# Substitutions in a minibinder for ribonuclease VapC

The target is ribonuclease VapC.

Target sequence: MSSIGPSLLDTNIVSETMKRRPDDRVLRFLDKTESSDLYLSVLTLGELRKGVIWKARTDPQGAIALGAWVDGLEFSFADRILGIDAAVSRTWGELSAQRSRPIIDTLLAATAIHHRLTLITRNVKDVYDIPVQVFNPWATPVQ

Starting binder sequence: SYEEKMEAWLAYLYALLTQVLSEEDAQEIVDLVEEILTLGGNPTYDHMIVLGQVGFADDAEEARRNARILKRKLREHIKEIQ

Predicted structure:
């Protein structure tokens, strides 16, 4: 069985895996992909931490549990958590000058371009005109 | 420090797991994760997904079922590192 190869997960993928019953198509993609081929952006960690704080407003104990899970995620990915350096920023700027784009999605795409990763995302429409390989696990045919 | 973060995280993990599992099951999982870390490895993302299914389970039976899966995966990972 062949995999997609080195992949940058967007926040929607990670959020899906936090559900009690994640979509089987997302789980199948992750099962077929080596853990060493999975990457995160620091931006995704930031969005997850924002979610922890938001959850604390209505469910403080659940937020503590979620925060601990995010801490474990940081251990699991280790050096496969990618920051935003000058090269990524340059690519982002070039893409953003073409037309108005969602900032986070464009930074993720720029990160994927710089590191030669396939961007794993549900939001294909936001990046369709960017020169990045994209894969949407939710679009996989149901058997 | 990294070691201090790791020990704090393991303590939090134990406390969270005992909310849905017996102390014996919670301790066994924490011991397996600690062994992986001591061997220079890390729990994988797959381990984190199953761990979430334990901690976020609707009931004790679901939590126990997922805990058995997690222990098996962690033991397999230890063998791979060794």
């Amino acid at each position: 069985m062949s995999s997609i190869g080195p992949s940058l997960l967007d926040t929607n993928i990670v959020s899906e895996t936090m559900k009690r019953r994640p979509d089987d198509r997302v789980l199948r993609f992750l099962d077929k992909t080596e853990s060493s081929d999975l990457y995160l952006s620091v931006l995704t960690l930031g969005e997850l931490r924002k979610g922890v704080i938001w959850k604390a407003r209505t469910d403080p104990q659940g937020a503590i549990a979620l925060g601990a899970w995010v801490d474990g995620l940081e251990f699991s990915f280790a050096d496969r958590i990618l920051g935003i350096d000058a090269a990524v920023s340059r690519t982002w700027g070039e893409l953003s000058a073409q037309r108005s784009r969602p900032i986070i999605d464009t930074l993720l795409a720029a990160t994927a371009i710089h590191h030669r990763l396939t961007l794993i995302t549900r939001n294909v429409k936001d990046v369709y005109d960017i020169p990045v390989q994209v894969f949407n696990p939710w679009a996989t045919p149901v058997q | 420090s990294y070691e201090e973060k790791m020990e704090a995280w393991l303590a939090y993990l134990y406390a969270l797991l005992t909310q849905v599992l017996s102390e014996e099951d919670a301790q066994e999982i924490v011991d397996l994760v600690e062994e992986i870390l001591t061997l220079g490895g890390n729990p994988t993302y797959d381990h984190m997904i199953v761990l979430g299914q334990v901690g976020f389970a609707d009931d004790a039976e679901e939590a126990r079922r997922n805990a058995r899966i997690l222990k098996r995966k962690l033991r397999e990972h230890i063998k791979e590192i060794q």

All structures and outcomes here are computed predictions, and none has been measured in a laboratory.

## Met48Phe

What happens when Met48, in the binder's third helix, becomes phenylalanine? The modelled interface deteriorates sharply. Methionine lies against target Trp69 and Gly72, with a backbone hydrogen bond to Trp69, whereas this candidate cannot be placed reliably on the target. A rigid ring probably fits poorly where a flexible chain sat.

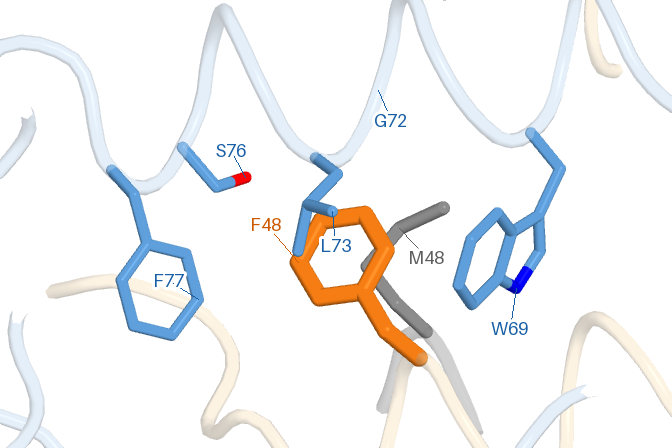
Met48Phe near target Trp69, Gly72 and Leu73, with the old side chain gray, the new one orange and target residues blue. These views use one predicted model apiece and draw its polar contacts as dashes; the discussion ignores those that don't recur across predictions.

## Phe56Val/Asp58Glu

How does the binder fare with Phe56Val in helix 3 and Asp58Glu in the following loop? The interface improves, and this becomes the working design. Phe56 rested on target Ala65 and Leu66; Val56 instead meets target Arg20, adding a backbone hydrogen bond. Glu58 keeps the salt bridge to that arginine, and binder Gln53 gains a hydrogen bond to the backbone of target Lys19. This comparison cannot divide the credit between the substitutions.

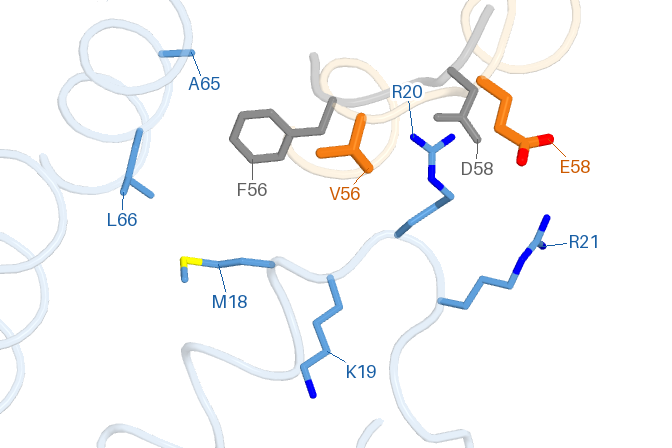
Phe56Val/Asp58Glu with target Lys19, Arg20, Ala65 and Leu66.

## Gln19Thr/Glu58Tyr

What follows from Gln19Thr in helix 1 together with Glu58Tyr in the loop? The modelled interface deteriorates greatly. Threonine loses glutamine's faint contact with target Gln61, and tyrosine only grazes target Arg20. Losing the Glu58 salt bridge may be responsible, although binder Glu62 forms one with Arg20 and neither substitution is tested alone.

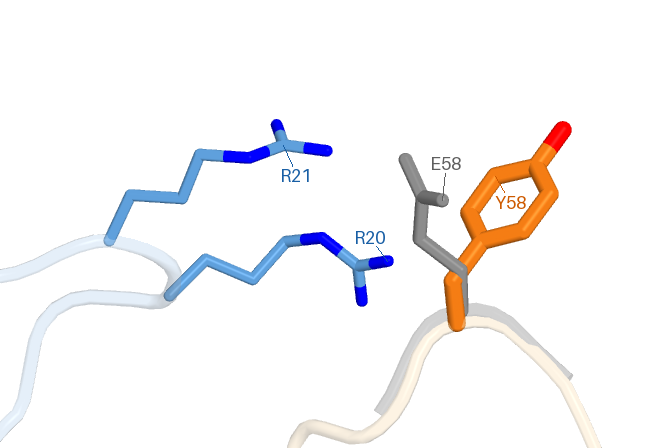
Glu58Tyr beside target Arg20 and Arg21.

## Tyr45Gln/Glu58Tyr

And if Glu58Tyr is paired with Tyr45Gln in helix 3? Again there is a large deterioration, with no dependable arrangement of the complex. Binder Tyr45 had nestled among target Leu9, Thr17, Leu30, Trp69, Leu73 and Phe77, hydrogen bonding to Thr17. Polar glutamine may suit that mostly hydrophobic patch poorly, but the charge at binder position 58 is removed too.

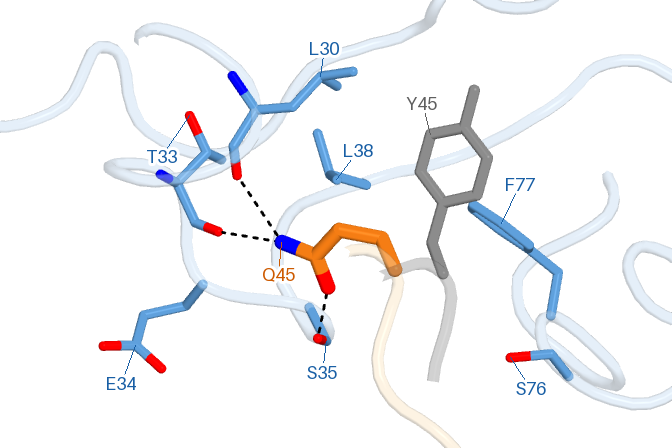
Tyr45Gln with target Leu30, Ser35, Leu38 and Phe77.

## Met48Tyr

What does tyrosine do in place of the binder's Met48? The interface deteriorates severely. Methionine's fit against target Trp69, Gly72 and Leu73 gives way to an uncertain placement of the binder. As with phenylalanine, the ring seems too bulky for a site so close to the target helix.

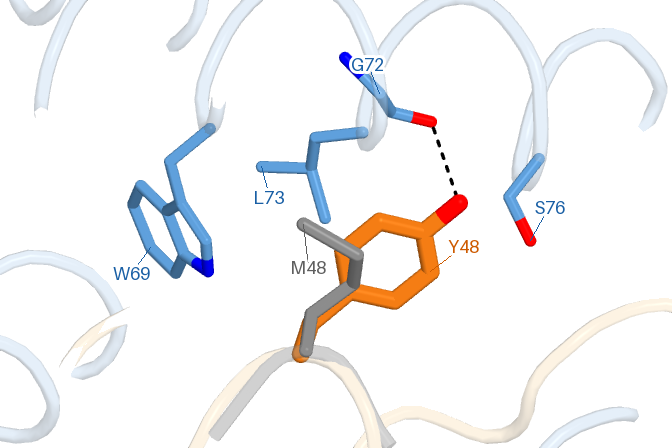
Met48Tyr near target Trp69, Gly72, Leu73 and Ser76.

## Tyr45His

How does histidine compare with the binder's Tyr45? It brings a steep deterioration. His45 keeps target Leu30 and Phe77 but leaves Leu9, Thr17, Trp69 and Leu73, touching Leu38 and hydrogen bonding to Ser35 and the backbones of Leu30 and Thr33. Binder Val56 stops packing against target Arg20, and binder Asp46 approaches the like-charged target Asp31. The new hydrogen bonds apparently do not make up for a more polar side chain in a hydrophobic patch.

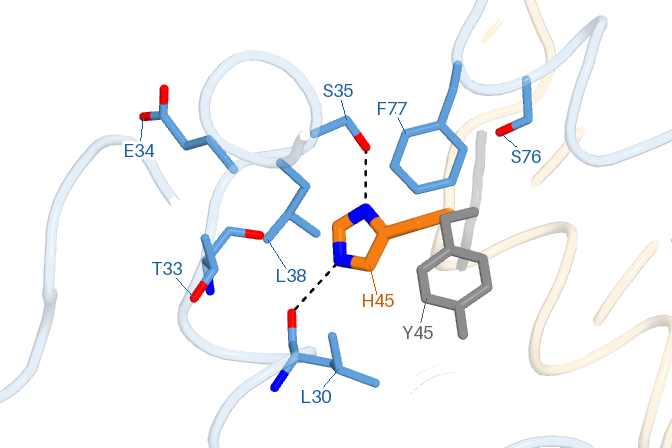
Tyr45His among target Leu30, Thr33, Ser35, Leu38 and Phe77.

## Gln53Asp

What if Gln53, in the binder's third helix, becomes aspartate? The modelled interface deteriorates badly, and no convincing complex emerges. Glutamine had hydrogen bonded to the backbone of target Lys19. Aspartate is shorter and its charged side chain cannot donate a hydrogen bond, so it probably cannot maintain that link.

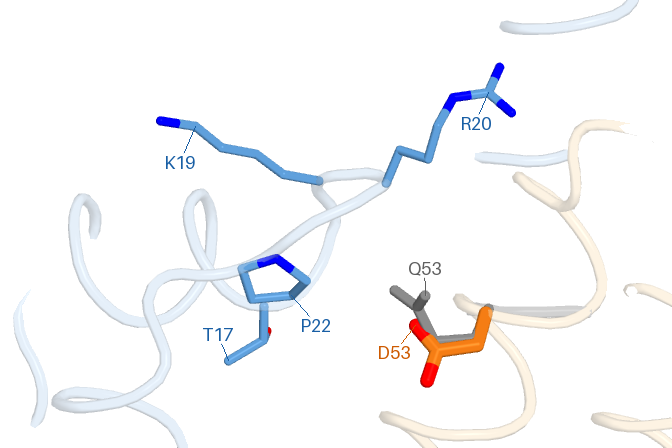
Gln53Asp, laid onto the earlier design's pose, near target Thr17, Lys19 and Pro22.

## Trp9Met

What is the effect of Trp9Met in helix 1? A major deterioration follows, leaving the binder's position unresolved. Tryptophan had covered target Asp71, Gly72 and Phe75 while hydrogen bonding to the backbone of Ala68. Methionine offers neither the broad flat face nor the ring NH, and either loss could matter.

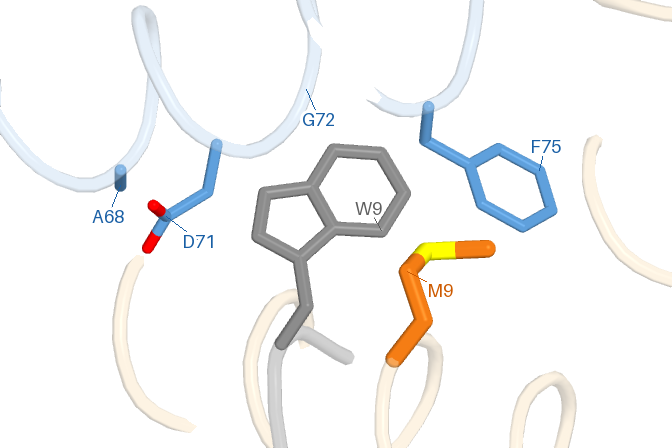
Trp9Met with target Ala68, Asp71, Gly72 and Phe75.

## Gln19Tyr

How does a candidate with Gln19Tyr in helix 1 compare? Its interface deteriorates. Tyrosine leans on target Gln61, which glutamine only brushed, and binder Glu62 gains a salt bridge to target Arg20. These added contacts do not explain the decline.

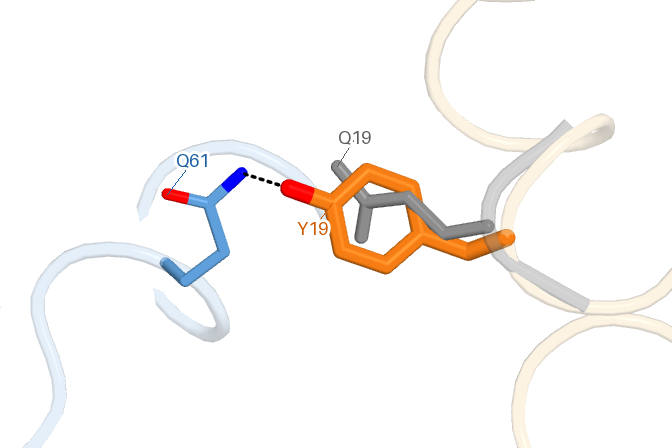
Gln19Tyr beside target Gln61.

## Leu16Ala

What comes of shortening the binder's Leu16, in helix 1, to alanine? The modelled interface improves, and Ala16 joins the working design. Leucine touched target Ala65, while alanine meets both Ile64 and Ala65. Binder Gln19 now hydrogen bonds to the backbone of target Gln61, and binder Lys5 reaches target Glu74 and Phe75, although binder Tyr45 loses target Trp69. The smaller side chain plausibly lets the helix settle closer.

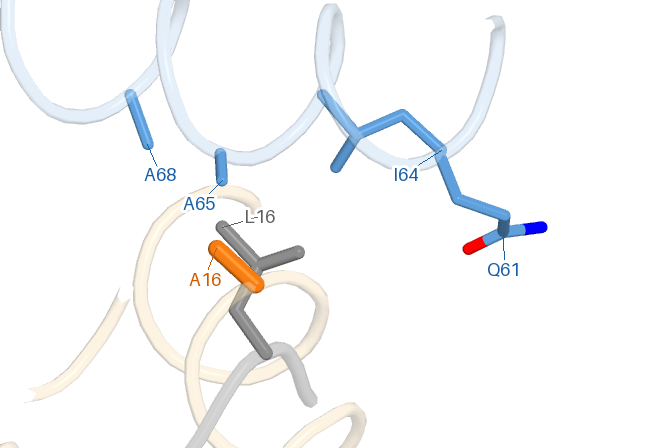
Leu16Ala with target Gln61, Ile64, Ala65 and Ala68.

## Glu58Asp

Does it matter if the binder's loop residue Glu58 returns to aspartate? Yes, the interface deteriorates. Glutamate lies along target Arg20 and, in this working design, forms salt bridges with both Arg20 and Arg21. Aspartate retains only the bridge to Arg20. Since the charge is the same, reach is the likely difference.

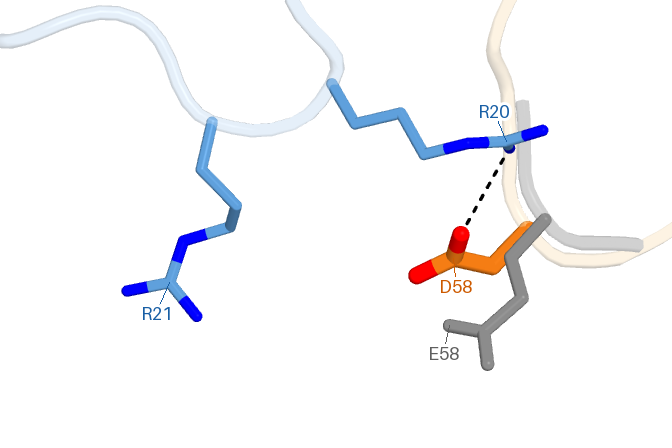
Glu58Asp beside target Arg20 and Arg21.

## Gln19Phe

What happens with phenylalanine in place of the binder's Gln19? The modelled interface deteriorates markedly. The ring still touches target Gln61 but cannot make glutamine's hydrogen bonds to it. Binder Lys5 also loses target Glu74 and Phe75, while binder Val56 gains target Met18. Position 19 appears to need suitably placed hydrogen bonding as well as packing.

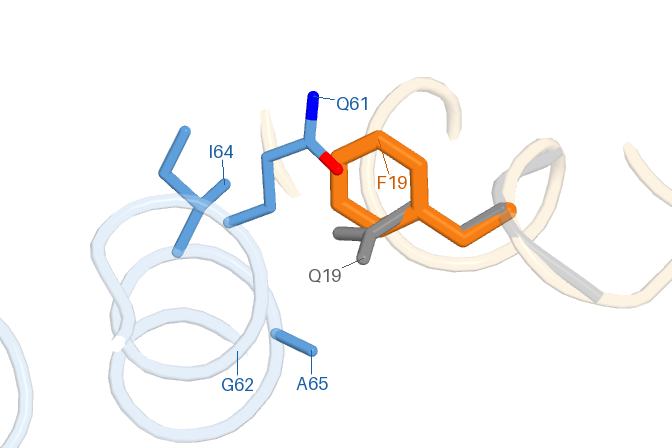
Gln19Phe near target Gln61, Ile64 and Ala65.

## Leu13Ala

What comes of shortening the binder's Leu13, also in helix 1, to alanine? The interface deteriorates by a wide margin. Leucine only skimmed target Ala68, and alanine makes no lasting contact. Binder Tyr45 regains target Trp69, but binder Gln19 loses target Gln61 and binder Lys5 loses its salt bridge. Leu13 may therefore act indirectly, by holding its helix in position.

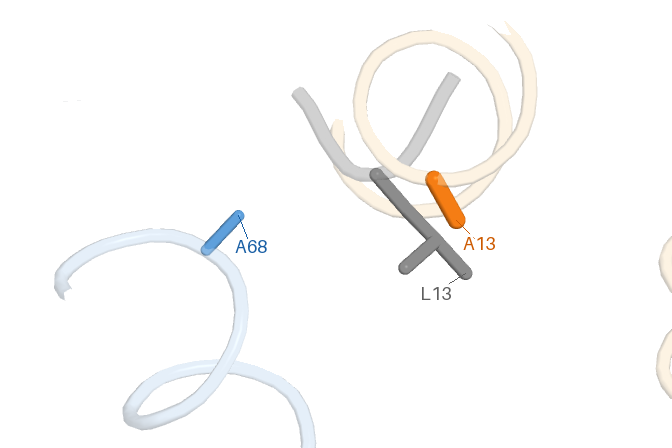
Leu13Ala next to target Ala68.

## Tyr45Phe/Met48Glu

How do Tyr45Phe and Met48Glu behave together in helix 3? The result is a strong deterioration. Phe45 gains target Leu38 but loses Leu9 and Thr17. Glu48 hydrogen bonds to target Ser76 and keeps its backbone bond to Trp69, yet no longer packs against that residue. Binder Trp9 also loses its bond to target Ala68. Burying a charge at position 48 is a plausible cause, though it is not tested alone.

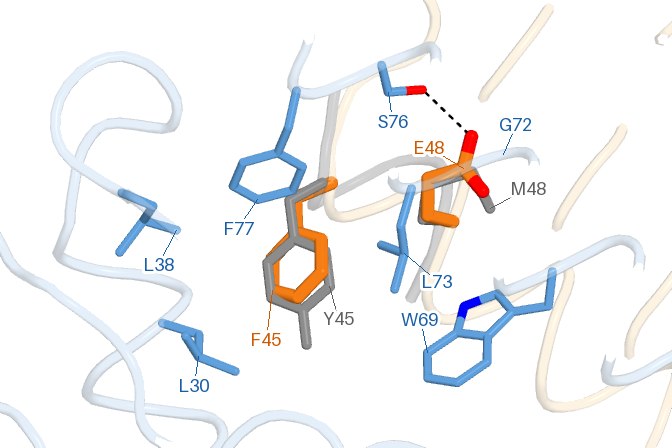
Tyr45Phe/Met48Glu with target Leu38, Trp69, Leu73, Ser76 and Phe77.

## Tyr45Phe/Gln53Arg

And if Tyr45Phe comes with Gln53Arg in the same helix? The modelled interface holds about steady, and the working design is kept. Phe45 retains target Leu30, Leu73 and Phe77 but loses Leu9 and Thr17. Arg53 preserves the bond to the backbone of target Lys19 and adds one to that of Thr17, while binder Pro43 and Thr44 lose their backbone bonds to target Ser76. Both substitutions may be neutral, or their effects may cancel.

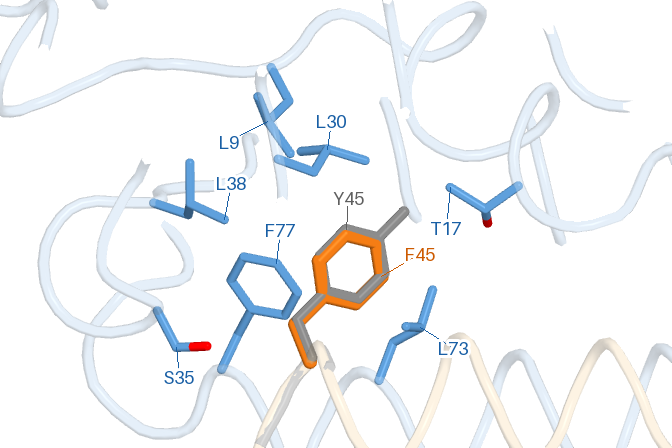
Tyr45Phe among target Leu9, Thr17, Leu30, Leu73 and Phe77.

## Met48Tyr/Glu58Tyr

What if tyrosine replaces both Met48 in the binder's third helix and Glu58 in its loop? The interface deteriorates drastically, with no trustworthy placement on the target. The candidate gives up both the methionine against target Trp69 and the charge that paired with target Arg20 and Arg21. Met48Tyr alone had this effect on an earlier working design, so it may suffice here.

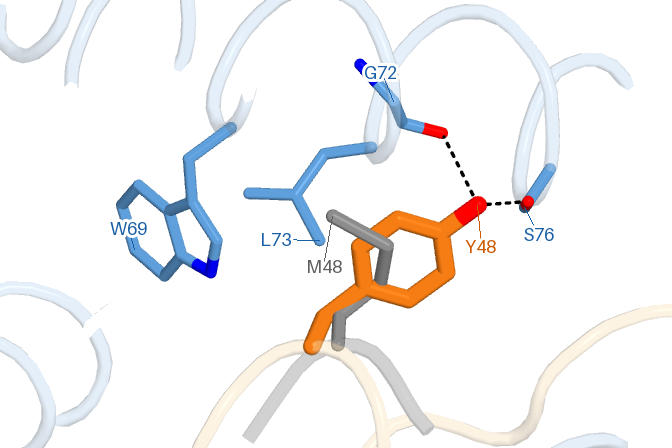
Met48Tyr with target Trp69, Gly72, Leu73 and Ser76.

## Tyr45Met

How does methionine compare with the binder's Tyr45? The modelled interface improves, and the substitution is carried forward. Met45 keeps target Phe77, gains Leu38 and forms a backbone hydrogen bond to Ser35, giving up tyrosine's contacts with Leu9, Thr17, Leu30 and Leu73. Binder Asn42 and Val56 gain target Ser76 and Met18 respectively, while binder Lys5 and Thr44 lose contacts. Histidine also reached target Ser35 and Leu38, so methionine's advantage may lie in being flexible and nonpolar; the contacts alone do not settle it.

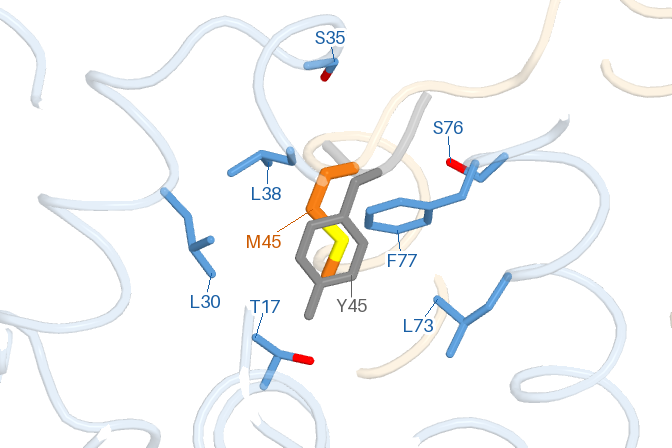
Tyr45Met with target Thr17, Leu30, Ser35, Leu38 and Phe77.

## Leu16Ala/Tyr45Met/Phe56Val/Asp58Glu

The best design overall carries these four substitutions, and its modelled interface is confidently predicted and greatly improved over the start.

Final binder sequence: SYEEKMEAWLAYLYAALTQVLSEEDAQEIVDLVEEILTLGGNPTMDHMIVLGQVGVAEDAEEARRNARILKRKLREHIKEIQ

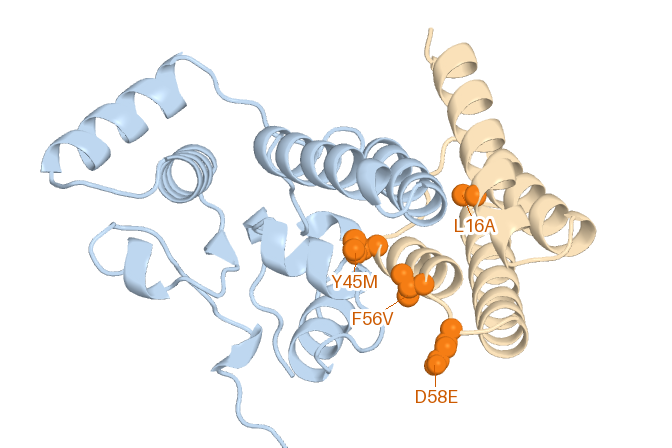
The whole final complex, with the target pale blue, the binder pale orange and side chains that differ from the start as orange spheres.

## What VapC wants from a binder

Along the target helix running from Gln61 to Phe77, the predictions favor tryptophan at binder position 9, covering target Gly72 and Phe75, a small alanine at 16, and a hydrogen-bonding glutamine at 19. They also favor keeping binder Leu13, despite its slight direct contact.

From the binder's third helix, they favor flexible hydrophobic side chains: Met48 against target Trp69, Gly72 and Leu73, and Met45 against target Leu38 and Phe77. Tyrosine serves less well at 45, and phenylalanine matches it when accompanied by Arg53. Around target Thr17 to Arg21, the preferred binder has a long hydrogen-bond donor at 53 and glutamate at 58, together with Val56, whose own contribution is untested.

The predictions argue against aromatic rings at binder positions 19 and 48, histidine at 45, methionine at 9, alanine at 13, and aspartate at 53 or 58. Binder Thr19, Glu48 and Tyr58 also look unfavorable, though each appears only alongside another substitution.